Interviewer: The target is a carrier domain-containing protein from Methylogaea oryzae, possibly just one domain of it, and the site is mostly helical. The binder is a nanobody.

Target sequence: MKEEILAKVAEYIINAGDLKLKPEEVTENLSLKDDLDLDSVGSLTAIMDLEEHYDIVVEDKQLLGLQTVGDVVALIESGLAAKS

Starting nanobody: QVQLQESGGGLVQAGGSLRLTCALSERIRRFFALGWFRQPPGKEREFVASLIYRIDEPHYTDSVKGRFTISRDNAENTLYLQMNSLKTEDTAVYYCAASRSPNWDDPEEYAYWGQGTQVTVSS

How do they meet?

Designer: Every structure and change in binding here is predicted, not measured. Numbering is sequential along each chain, not an antibody scheme. In the binder's CDR1, Phe32 rests on target Val41, Leu44, Thr45 and Met48, and Arg29 pairs with target Glu51. In CDR2, Arg54 forms salt bridges with target Glu51 and Asp60 and hydrogen-bonds to the Val58 backbone, while Ile55 and Glu57 contact target Ser40.

Interviewer: The reference is the best design so far. Which binds more tightly, it or the R30N variant?

Designer: Neither; they are predicted to be equivalent, so the reference stays. Neither side chain holds a steady target contact. Binder Arg29 loses its salt bridge to target Glu51, apparently at little cost.

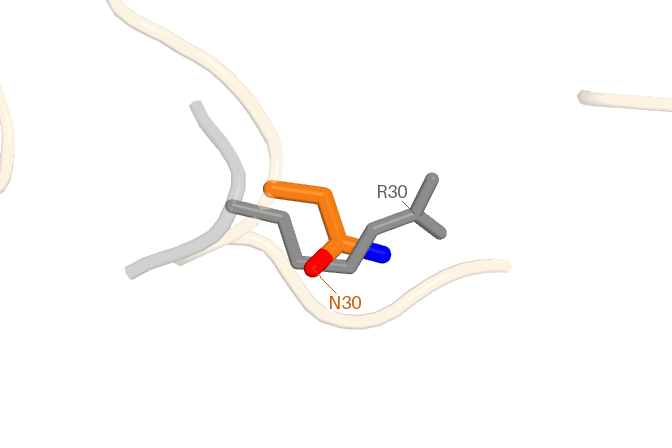
R30N, with no target residue close enough to draw; close-ups show old side chains gray, new ones orange and target residues blue. The close-ups each come from a single predicted structure, whose polar contacts are dashed; the text goes by what most predictions agree on, which may be fewer bonds.

Interviewer: What do R29L and R54K do to binding?

Designer: Decline, as modelled. The variant has no reliable placement. Both arginines paired with target acids, which leucine cannot do and lysine does with fewer hydrogen bonds, so either swap could be responsible.

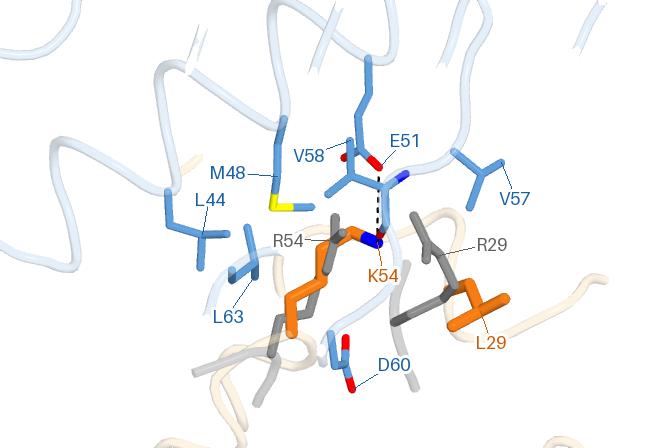
R54K and R29L, with target residues including Glu51, Val58 and Asp60.

Interviewer: Were the binder to carry Y53H, how would it fare?

Designer: It is predicted to do better, and becomes the reference. Binder Tyr53 only grazed target Asp60, and histidine makes no lasting contact, so the contacts don't explain the gain.

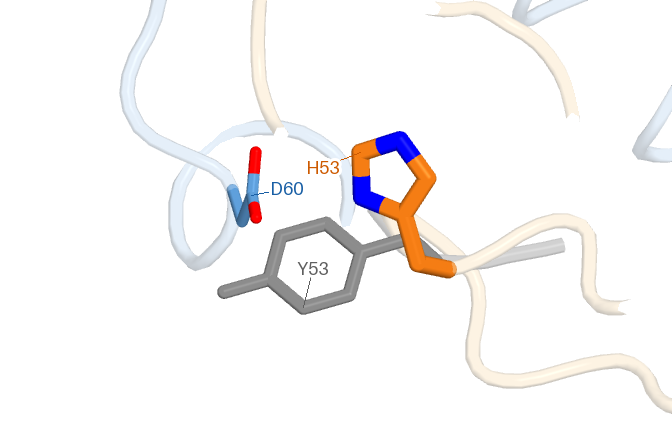
Y53H, with target Asp60.

Interviewer: Compare F31L plus W104Y with the reference. Which binds more tightly?

Designer: The variant, by a large predicted margin, and both swaps are kept. Binder position 31 still just brushes target Met48, but in CDR3, Tyr104 settles against target Val41, where tryptophan had no steady contact. Binder Arg30 also gains contacts with target Met48 and a salt bridge to Glu52. The smaller residues may seat the loops better, though neither earns the credit alone.

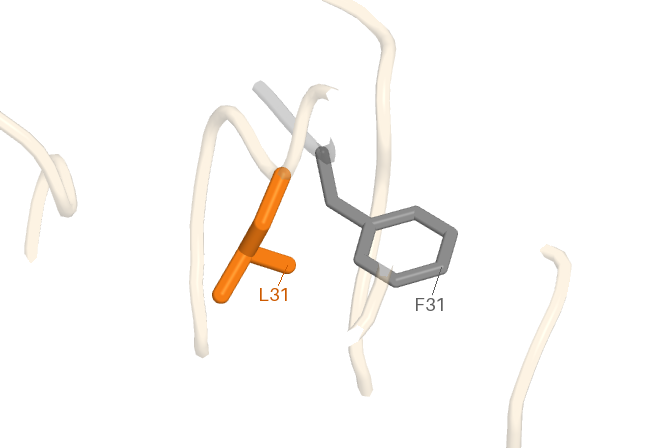
F31L, with no target residue near enough to show.

Interviewer: A verdict on the effect of I52F?

Designer: Decline, and a large predicted one. Either CDR2 side chain touches target Val41, but with phenylalanine, binder Tyr104 loses its hold there. The ring may crowd that spot, and new contacts from binder Arg72 and Pro102 don't compensate.

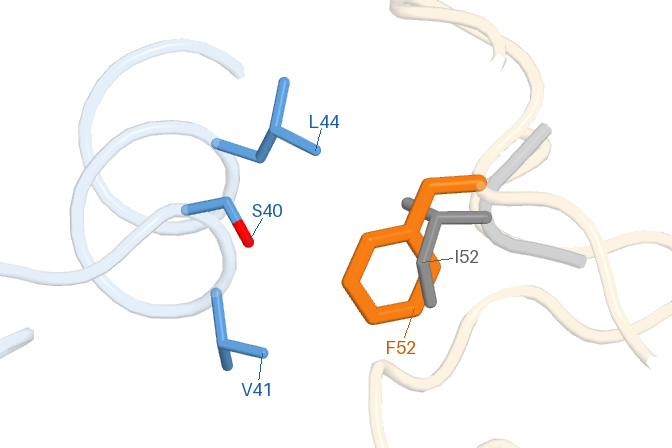
I52F, with target Ser40, Val41 and Leu44.

Interviewer: How would the binder fare with R30N, H53W and D56V?

Designer: Likely better, by prediction, and all three carry forward. Binder position 30 gives up salt bridges to target Asp49 and Glu52, positions 53 and 56 make no steady contact before or after, and Arg54 leaves target Leu44. Those changes leave the improvement unexplained.

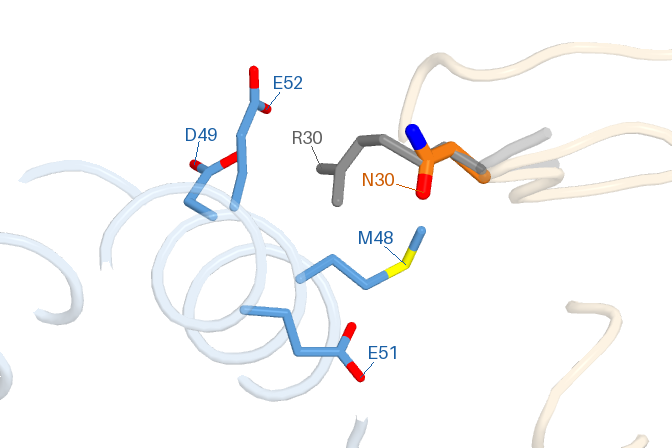
R30N, with target Met48, Asp49, Glu51 and Glu52.

Interviewer: Which binds more tightly, that reference or a variant with L31K, R54K and E57M?

Designer: The reference, by far, in the prediction. No dependable complex emerges. Methionine cannot replicate binder Glu57's hydrogen bond to target Ser40, and the lysines alter Arg54's network and put charge near target Met48. Any of these might hurt.

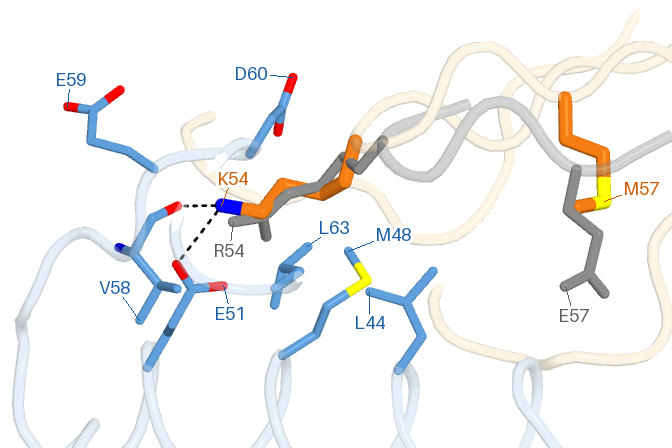
R54K and E57M, with target residues including Glu51, Val58 and Asp60.

Interviewer: What is the consequence of I28V with N103R?

Designer: None is predicted, so the reference stands. Neither binder position engages the target steadily before or after, which may explain the tolerance.

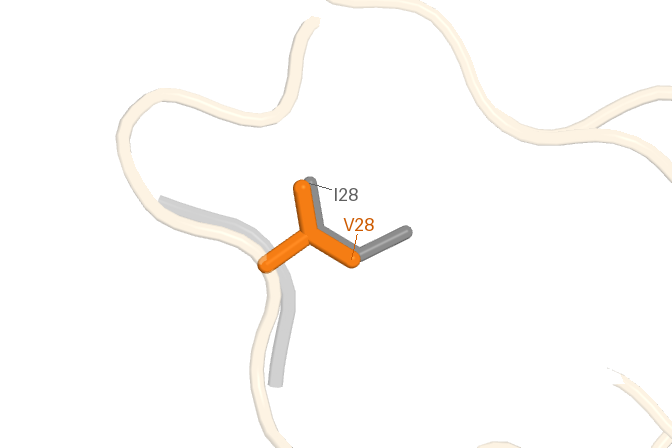
I28V, with no target residue within drawing range.

Interviewer: Suppose the binder carried F32D. How would it do?

Designer: Much worse is the expectation, and its position becomes uncertain. Binder Phe32 covered target Val41, Leu44, Thr45 and Met48. A short, charged aspartate is probably costly to bury on that largely nonpolar patch.

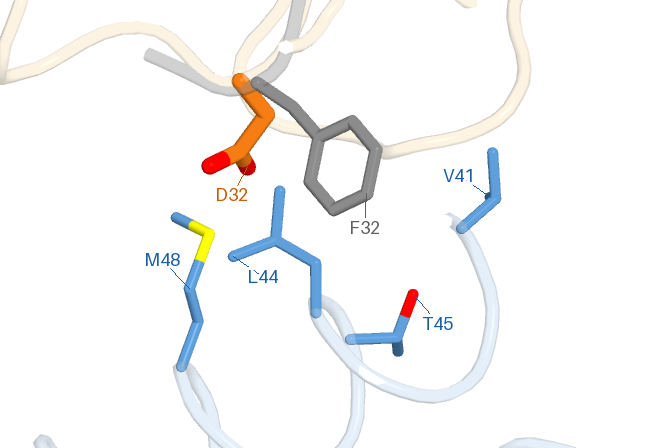
F32D laid onto the reference pose, with target Val41, Leu44, Thr45 and Met48.

Interviewer: Between F32W and the reference, which binds more tightly?

Designer: The reference, by a wide computed margin. Tryptophan reaches the same four target residues, but binder Ile52 comes off target Val41. The larger ring may disturb the neighbouring packing.

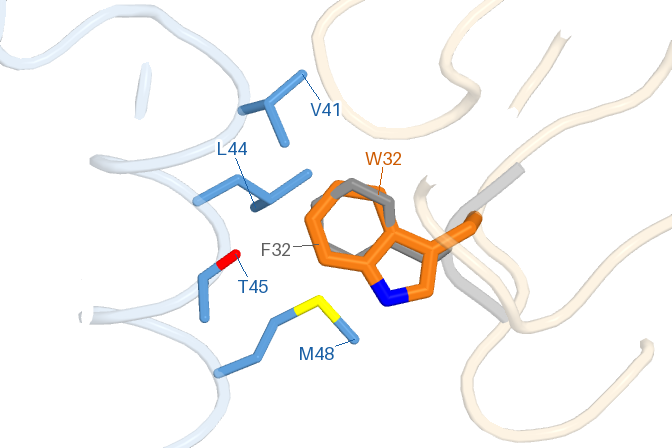
F32W, with target Val41, Leu44, Thr45 and Met48.

Interviewer: Sum up the trial of F32L with R54D.

Designer: Decline, predicted to be steep, with no trustworthy pose. Aspartate would face target Glu51 and Asp60, probably turning attraction into repulsion, while leucine offers the nonpolar patch less surface.

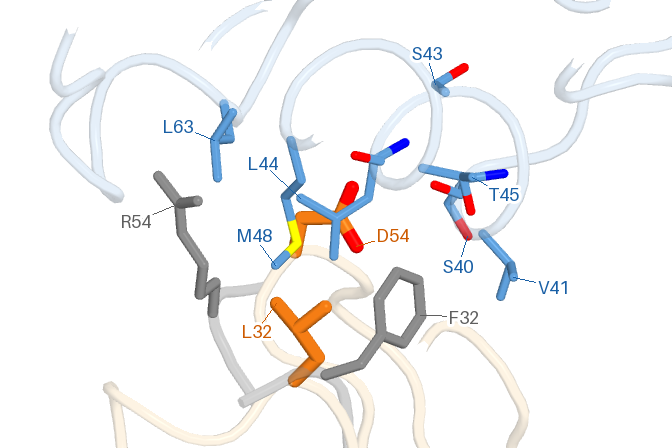
R54D and F32L laid onto the reference pose, with target residues including Val41, Leu44 and Met48.

Interviewer: How would a binder with R54L and Y104H fare?

Designer: Likely far worse, and the prediction cannot place it firmly. Leucine cannot make binder Arg54's salt bridges, and histidine may cover target Val41 less well than tyrosine. Their effects can't be separated.

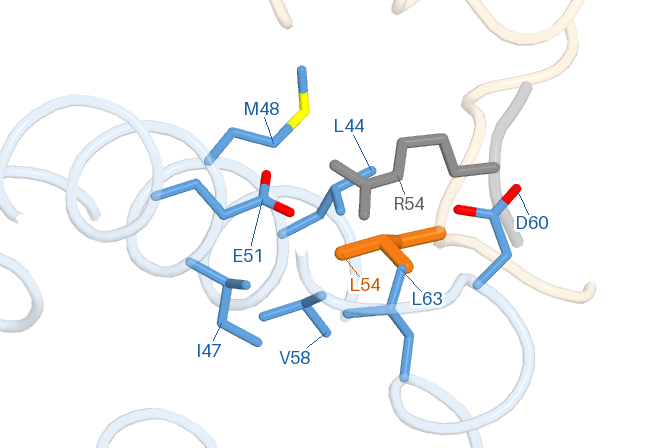
R54L laid onto the reference pose, with target residues including Glu51, Asp60 and Leu63.

Interviewer: Set P102L against the reference. Which holds more tightly?

Designer: The reference is predicted to, by a lot. Binder Pro102 skimmed target Val41 and Thr45. Leucine presses against Thr45, but binder Phe32 loses both Thr45 and Met48, so the new contact seems to displace more valuable ones.

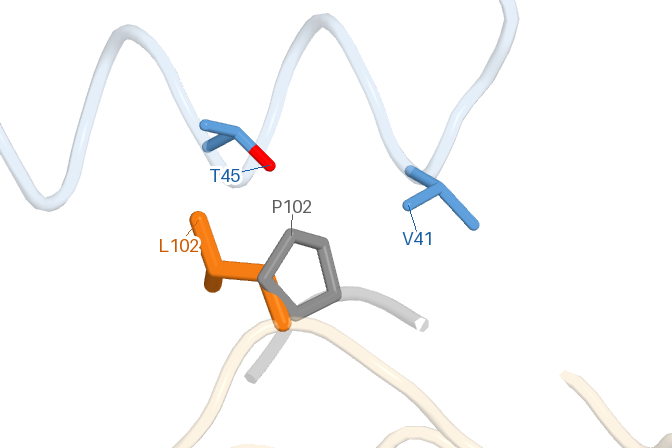
P102L, with target Val41 and Thr45.

Interviewer: Your word for I52V, R54F and Y104K together?

Designer: Decline, a large one as computed, with no settled arrangement. Phenylalanine cannot pair with the target's acids, and the other swaps alter two side chains that covered target Val41. Each could contribute.

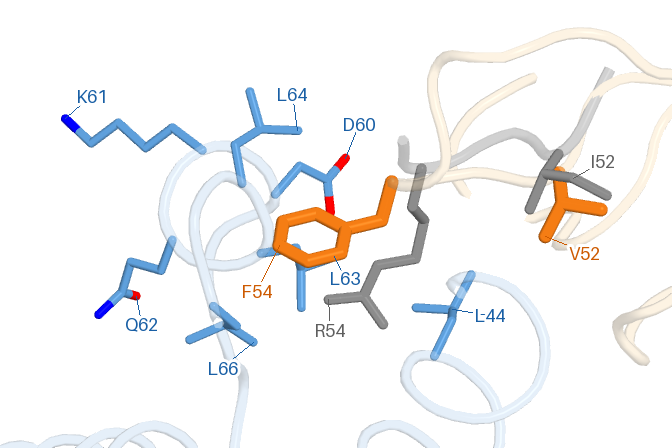
R54F and I52V laid onto the reference pose, with target residues including Leu44, Asp60 and Leu63.

Interviewer: Were it to carry F32L and P102G, how would it do?

Designer: Far worse, by prediction. Binder Leu32 keeps only target Leu44 from the ring's patch, and Gly102 merely grazes target Val41. Binder Ile55 gains target Leu64, but lost coverage and perhaps a looser CDR3 seem to outweigh that.

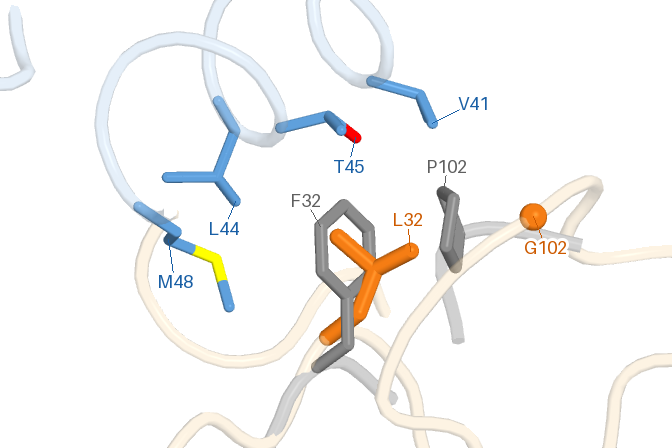
F32L and P102G, with target Val41, Leu44, Thr45 and Met48.

Interviewer: Which is tighter, the reference or the variant with F32L, E57S and P102W?

Designer: The prediction strongly favors the reference, and leaves the variant's placement unresolved. Leucine may underfill the nonpolar patch, serine may fall short of target Ser40, and tryptophan may crowd target Val41 and Thr45.

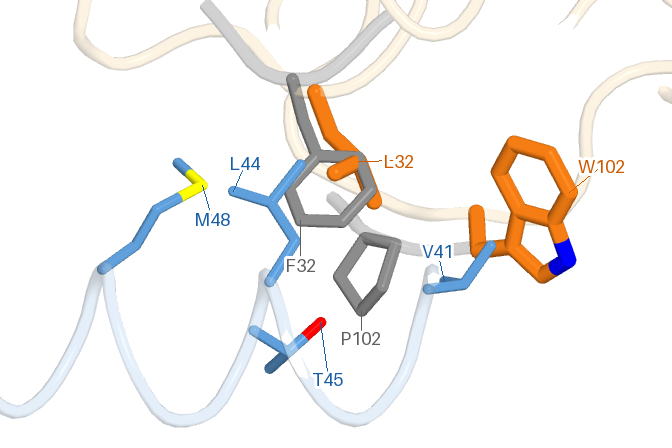
F32L and P102W, with target Val41, Leu44, Thr45 and Met48.

Interviewer: Describe L31I with R54Y.

Designer: Decline, modelled as severe, with no convincing pose. Binder Leu31 hardly touched target Met48, so losing Arg54's salt bridges is the likelier cause, though this trial doesn't isolate it.

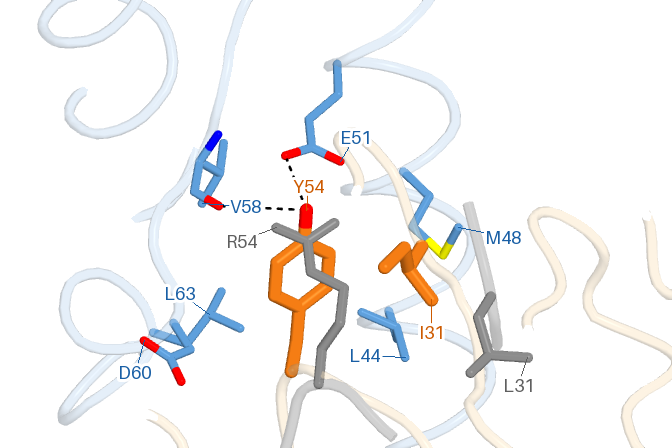
R54Y and L31I, with target residues including Met48, Glu51 and Asp60.

Interviewer: How would the binder fare with F32Y, I52Y and Y104R?

Designer: It is expected to do far worse. Binder Tyr52 still touches target Val41, but Tyr32 loses it and Arg104 finds no steady partner. Poorer packing around that valine may outweigh the contacts gained by binder Arg54 and Ile55.

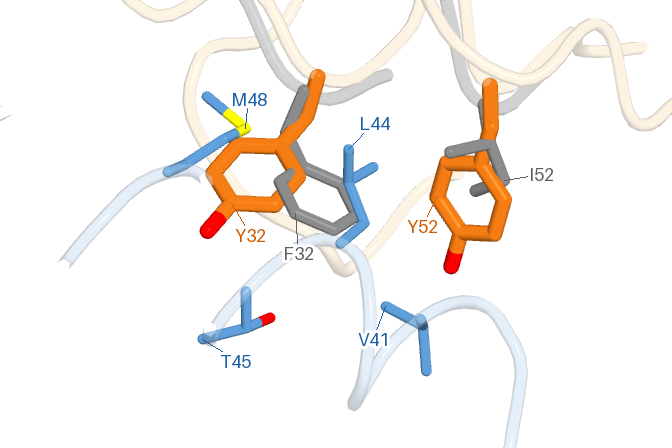
F32Y and I52Y, with target Val41, Leu44, Thr45 and Met48.

Interviewer: Which design is best overall?

Designer: The one carrying R30N, F31L, Y53W, D56V and W104Y. It is predicted to bind far better than the start, with a confidently modelled interface.

Its sequence: QVQLQESGGGLVQAGGSLRLTCALSERIRNLFALGWFRQPPGKEREFVASLIWRIVEPHYTDSVKGRFTISRDNAENTLYLQMNSLKTEDTAVYYCAASRSPNYDDPEEYAYWGQGTQVTVSS

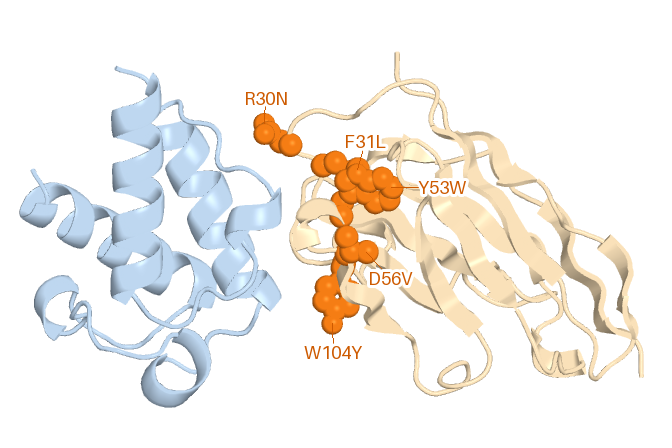
The final complex, target pale blue and binder pale orange, with side chains that differ from the start as orange spheres.

Interviewer: What does this target want from a binder?

Designer: The predictions favor phenylalanine at binder position 32, covering target Val41, Leu44, Thr45 and Met48, with binder Ile52 and Tyr104 closing around that valine. They favor arginine at 54, bridging target Glu51 and Asp60 and bonding to the Val58 backbone. Every variant replacing it fares worse, though each carries other swaps too. Binder Ile55 adds nonpolar contact with target Leu63, and binder Glu57 a hydrogen bond to target Ser40, though neither is tested alone.

They disfavor an acid or a larger ring at 32, and extra bulk at 52 or 102, where a bigger side chain can touch the target yet cost a neighbour its contact.